# Tuning a nanobody against a phage head morphogenesis domain

The starting design is a 124-residue nanobody that rests all three CDR loops on a phage head morphogenesis domain-containing protein from Notoacmeibacter ruber.

Target: MLLPAESVPVIGWLRRELRLLIERKAIARQFNAIADEQWRKIVAQIGSQFPGPLTDRDRPNLSALRDEAISFRQVYVEERRKTPDISPEQAERQIACFERDLLKRFGADINAELQVGSGIPSYTWRFGPTCPDEYHEVREGEEFDWEKGFKDGYPGEFPTCDCYGEPLPFDDLGDEPEPEAEMDAEAGTTLNDR

Starting nanobody: QVQLVESGGGLVQAGDSLRVSCAGSGFEFFLFALGWFRQAPGKEREFVASISVVGNTIYADSVRGRFTISRDNAESMMYLQMNSLKPEDTAVYYCAASYSFGIKYTNERFFQYWGQGTQVTVSS

Backbone model:
């Protein structure tokens, strides 16, 4: 099959776009696998305790978070591959390092979103055995609200942190947990995209 | 040596508009989420607005509809357009940058780099 001379740049562009599409699919599969694993863990940890038993109907949709993570990876890769002051080999090494960190952060953000979106307002801080942060170590066993934890950070907040927010079911005191942050049209939307 | 430098603060009247700017240097600007925080005298620093690496924005309820955050990665600049200013908007405005990803950029704890601030004063 003959290609016109005008189509040679189109073929190069098409190969680049195919590579990027394949890479985006791979990250999406990894995100989804992490989300599935985290959901199963949360369901098991809650068991029949309130607000459980949780079912797939309770599982939040994470498509917006997944798309943002894929887009962030895309921005990094494209800029690294265009950087004039580093070799192509150095760029790909930096990309590999960045992609390695991606999965560590997916677990933390996915865990927080799955718990909050399924009605779990609080967690117990579990110190990760490889977390380098001594500030996080002293938090082991402490209880936090997901909303209030934003002021103090939360487990997995940076790429080398393997701390975990263990879902905290409502206790036996008979009281409801503190309400989630309110949402309203004028005052209450503080944590969601638009 | 990472630097964030705010500019464009000043004294304005209630109802006026003002644009504050933040210039970044010494780091790869496009890889950072960016935010504006403010601190009024005698109060804690509070979140105003943030913009992610991919351009997603979050606003504090007190400024939604009046303030617009934007970024220009080619010039390493972030902006906050402040319309319909009120006396309660009077504060030192700080720009901040975060190399964290996959989080909601509303808590100052997630921001690693900070400017020194620019004063905005809104008189009635």

Numbering runs sequentially along each chain, without an antibody scheme. In CDR1, E28 forms a salt bridge with target R80, while F30 and L31 lean on target E79 and Y76. CDR2's V53 and V54 cover target F72 and S71. CDR3 tucks F101 among target F72, L102 and R105, and also reaches the target loop spanning K151 to E157. All structures and binding effects here come from computation, not experiment.

Each variant is compared with the parent sequence, the best design so far.

## E28W/S52D

Binder E28 pairs with target R80, while S52 has no lasting partner. Do these swaps tighten or loosen binding? They loosen it, by the look of the prediction.

The variant has no reliable modelled placement, so its contacts cannot explain why.

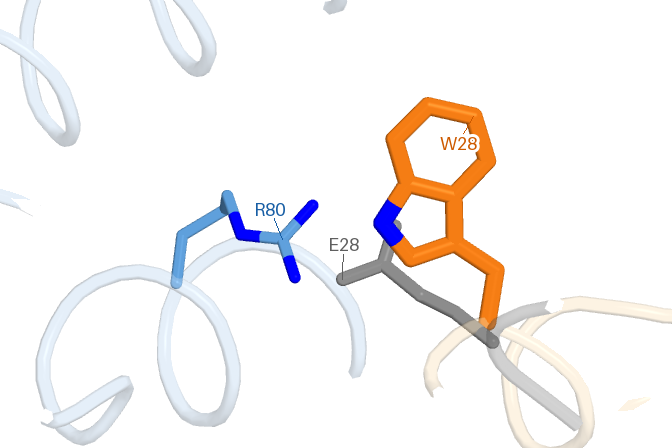
E28W laid onto the parent's pose, with the old side chain gray, the new one orange and target R80 blue. Throughout, dashed lines are the polar contacts of just the one model drawn; the text counts only contacts that most of the models share.

## S52N/I58V/I103F

Binder S52 is unengaged, I58 grazes target T190, and I103 brushes target R105 and D109. Does this set improve or spoil binding? The prediction suggests neither.

N52 just reaches target E68, V58 holds nothing, and F103 skims target R105 and Y154. Such marginal contacts probably offer little to gain or lose.

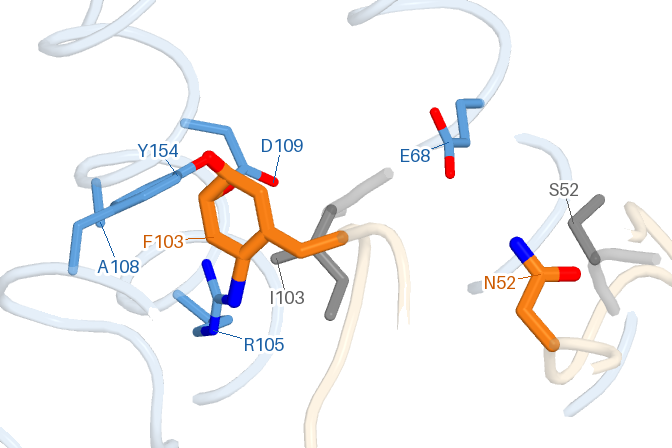
I103F and S52N with target E68, R105, D109 and Y154.

## N56Q/I58N/N107T

Binder N56 and I58 lightly touch target E68 and T190, while N107 hydrogen-bonds to the backbone of target K151. Are these swaps harmful or helpful? They compute as roughly neutral.

Q56 still grazes E68, but N58 and T107 find no steady partners, suggesting that the K151 bond is dispensable.

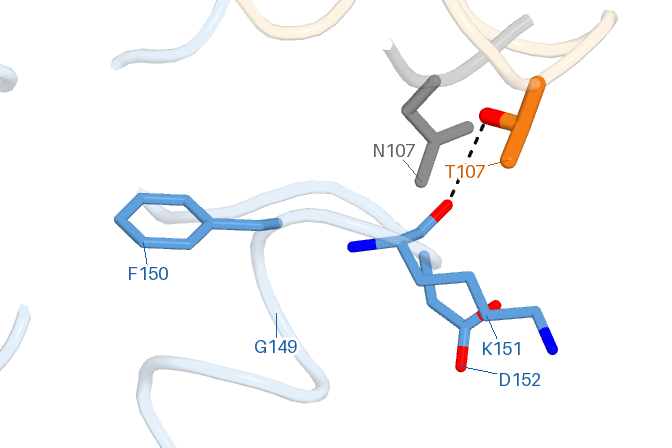
N107T beside target G149, F150, K151 and D152.

## S100T/Y105R

In CDR3, S100 brushes target R105 and E157, and Y105 makes no consistent contact. Would a colleague be right to expect poorer binding? No, predicted binding is stronger, and this becomes the parent sequence.

The nanobody shifts, with T100 grazing target R105 and D109 and the new arginine just reaching target E68. Charge attraction may help, but these faint contacts explain little.

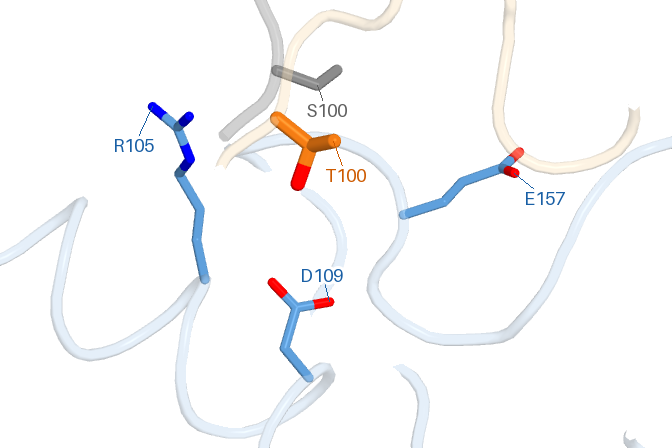
S100T with target R105, D109 and E157.

## N56G/T100P/F101L

Binder N56 skims target E68, T100 skims target R105 and D109, and F101 nestles among target A69, F72, L102, R105 and F106. Is the grip tighter or looser after these swaps? Looser, as modelled.

In a changed pose, P100 meets target F72, G56 loses contact, and L101 only brushes target E68, D109 and Y154. Leaving the hydrophobic patch probably hurts, though no single swap can be blamed.

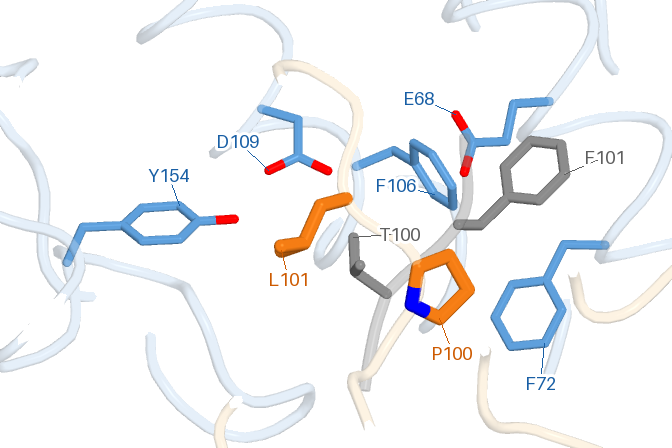
F101L and T100P, with the old binder laid onto the new pose, near target E68, F72, F106, D109 and Y154.

## T100R/G102S/N107R

Binder T100 grazes target R105 and D109, G102 grazes target L65 and E68, and N107 now bonds to target E147's backbone. Do these swaps tend to improve or spoil binding? They are predicted to spoil it.

The binder moves, setting R100 against target F158, S102 near target R105 and E157, and R107 in a salt bridge with target D152. The rearrangement may cost more than that bridge returns.

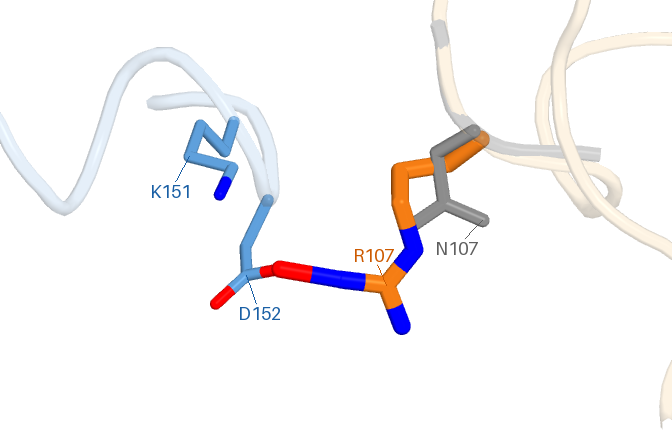
N107R near target K151 and D152, with the old binder laid onto the new pose.

## R109G/F110W/Q112R

Binder R109 bonds to target W146's backbone and rests on G149, while binder F110 and Q112 lie against target Y154 and F158. Is this trio harmful or helpful? Helpful, in the prediction, and all three swaps join the parent sequence.

The pose adjusts, and G109 bonds backbone to backbone with target F150. W110 lies against target W146, G149 and Y154 and hydrogen-bonds to W146's backbone, which phenylalanine's ring cannot do. R112 pairs with target E157 and bonds to D152's backbone. Together they plausibly fit this loop's exposed backbone and acidic charge better.

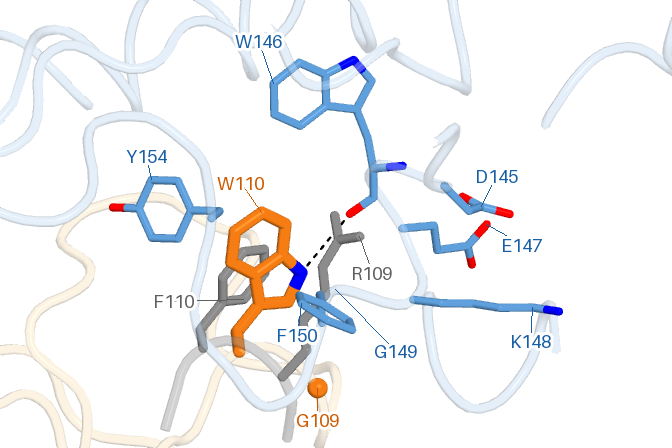
R109G and F110W with target W146, G149, F150 and Y154.

## N56G/T100S/R112S

Binder N56 brushes target E68, T100 engages target D109 and Y154, and R112 holds target D152 and E157. Is it true that this variant binds more poorly? Yes, according to the prediction.

S100 keeps threonine's contacts, but G56 has none and S112 only skims target K151 and E157. Binder G109 and W110 also lose their hydrogen bonds as the pose moves, so R112 may help hold this stretch in place.

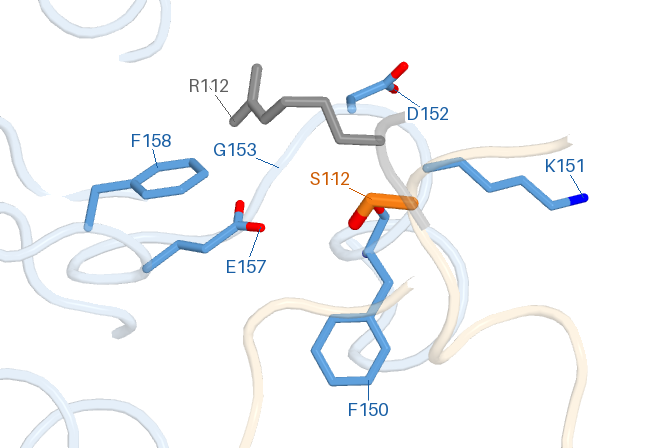
R112S with target K151, D152 and E157.

## V53I/F101W/I103F

Binder V53 sits on target F72, F101 contacts target F72, R105, F106 and D109, and I103's backbone bonds to target E113. Do larger side chains tighten or loosen binding? They loosen it in the model.

I53 stays on target F72, W101 meets target F72, L102 and F106, and F103 rests on target E113. However, the backbone bonds to target D109 and E113 disappear, perhaps because the added bulk displaces CDR3.

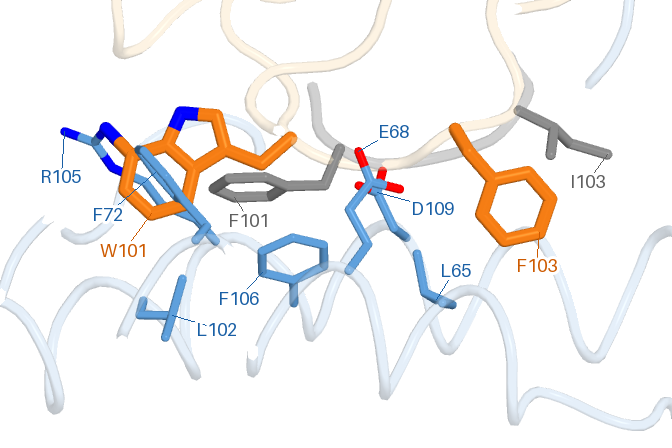
F101W and I103F with target F72, L102, F106 and D109.

## T100R/F101I

Binder T100 hydrogen-bonds to target D109, and F101 lies on target F72, R105 and F106. Does this pair improve or spoil binding? It is expected to do neither, so the parent sequence stays.

R100 forms a salt bridge with target D109, and I101 keeps phenylalanine's partners while adding target E68. Binder E28 loses its salt bridge as the pose changes. The patch apparently does not require an aromatic ring.

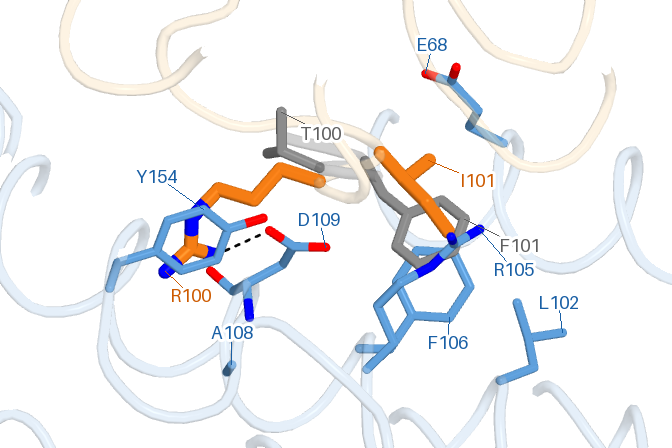
F101I and T100R with target E68, R105, F106, D109 and Y154.

## F30R/V53L

Binder F30 lies across target Y76, E79 and R80, and V53 touches target F72. Do the swaps help or harm the complex? The computed effect is harmful.

In a shifted pose, L53 still meets F72. R30 keeps target Y76 and pairs with E79, but also sits close to target R80, whose like charge may offset the attraction.

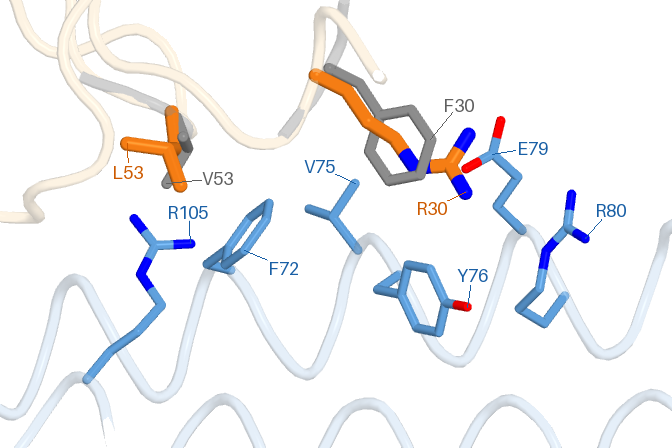
F30R and V53L with target F72, Y76, E79 and R80.

## L31M/F101L/G102N

Binder L31 rests on target F72 and Y76, F101 covers target F72, R105 and F106, and G102 grazes target L65 and E113. Should we expect poorer binding? No, predicted binding is far stronger, and this becomes the parent sequence.

The nanobody resettles. M31 reaches target F72 and F98, and its backbone bonds to target R105. L101 fits against target L102, R105 and F106, while N102 hydrogen-bonds to target E113. Binder F32, N56 and Y99 gain contacts too, although E28's salt bridge goes.

Flexible hydrophobic packing and new hydrogen bonds probably work together. F101L also appeared in a losing variant alongside T100P, so context seems to matter.

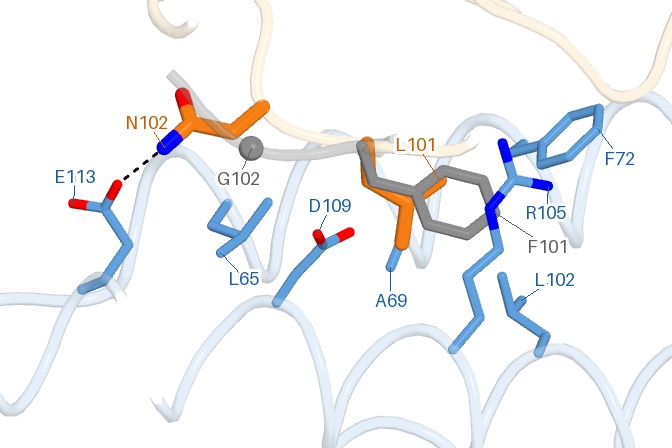
F101L and G102N with target F72, L102, R105, D109 and E113.

## N56R/Y99R/T100S

Binder N56 bonds to target E68, Y99 spreads over target R105, E157, F158 and P159, and T100 bonds to target D109 and Y154. Is binding tightened or loosened? Seemingly neither, as computed, and the parent sequence stands.

S100 preserves both bonds, while R56 and R99 form salt bridges with target E68 and D101. R99 also approaches target R105, and that repulsion may cancel the gains.

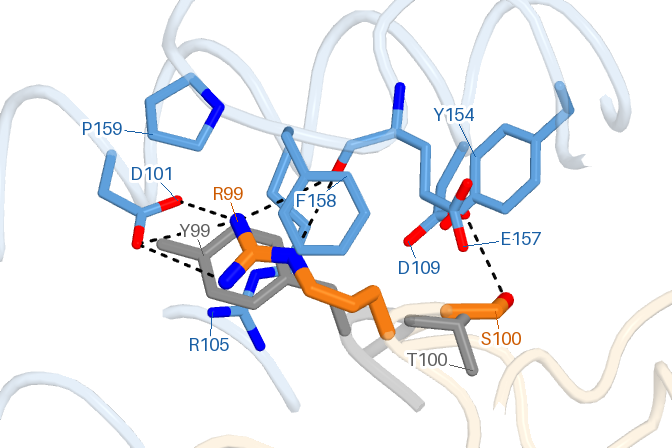
Y99R and T100S with target D101, R105, D109, Y154 and E157.

## F32H/V53P

Binder F32 leans on target F158, and V53 on target F72. Are these swaps likely to improve or spoil binding? The prediction is that they spoil it.

P53 retains F72, but H32 has no steady partner. The lost aromatic contact or proline's constraint on CDR2 could outweigh the contacts gained elsewhere.

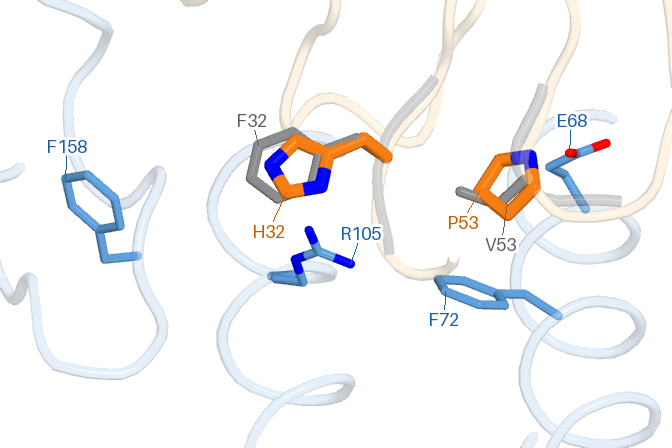
V53P and F32H with target F72 and F158.

## Y99H/R112H

Binder Y99 covers target R105 and E157 to P159, while R112 holds target D152 and E157. Would a colleague be right to suspect weaker binding? Yes, the modelled binding is weaker.

Both histidines settle against target Y154, the E157 salt bridge vanishes, and binder F32 leaves target F158. Shorter and mostly uncharged, histidine probably replaces neither tyrosine's reach nor arginine's charge.

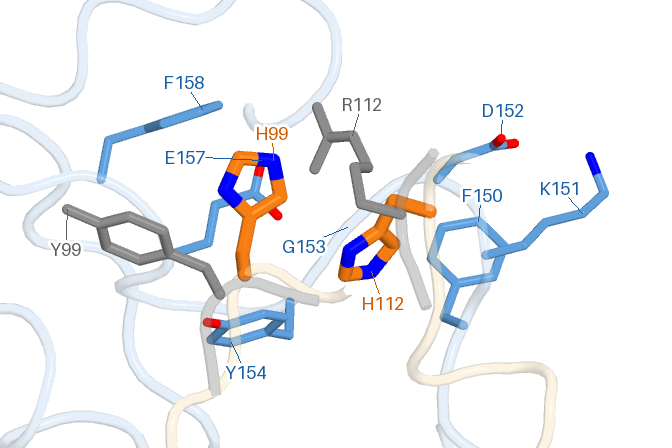
R112H and Y99H with target D152, Y154, E157 and F158.

## What this target wants

The best design carries S100T/Y105R, R109G/F110W/Q112R and L31M/F101L/G102N. It has a confidently modelled interface and is predicted to bind far better than the start.

Final nanobody: QVQLVESGGGLVQAGDSLRVSCAGSGFEFFMFALGWFRQAPGKEREFVASISVVGNTIYADSVRGRFTISRDNAESMMYLQMNSLKPEDTAVYYCAASYTLNIKRTNEGWFRYWGQGTQVTVSS

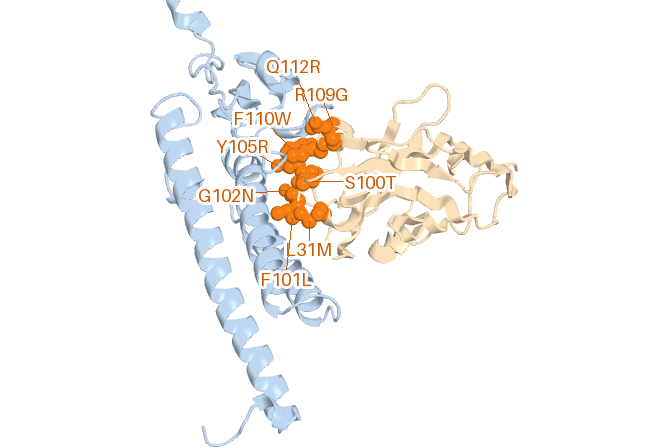
The final complex, with the target pale blue, the binder pale orange and side chains that differ from the start as orange spheres.

On the target's helices, the predictions favor hydrophobic cover: binder F30, M31, V53 and V54 around target F72, and leucine at binder position 101 against target L102 and F106. The nearby acids suit polar partners, with binder S52 and N56 at target E68, threonine or serine at position 100 for target D109, and binder N102 and R105 at target E113.

Along the target loop, they favor aromatic binder residues F32 and Y99 over target F158, and W110 against target W146 and Y154. Glycine at binder position 109 supplies backbone pairing, and arginine at 112 reaches target E157.

Because the swaps came in groups, the cautions are tentative. The predictions disfavor sets that add bulk at binder positions 53, 101 and 103 together, put arginine at 30, introduce proline at 53 or 100, shorten R112, or trade F32 or Y99 for histidine. An extra salt bridge is no guarantee of better predicted binding, especially beside a like charge.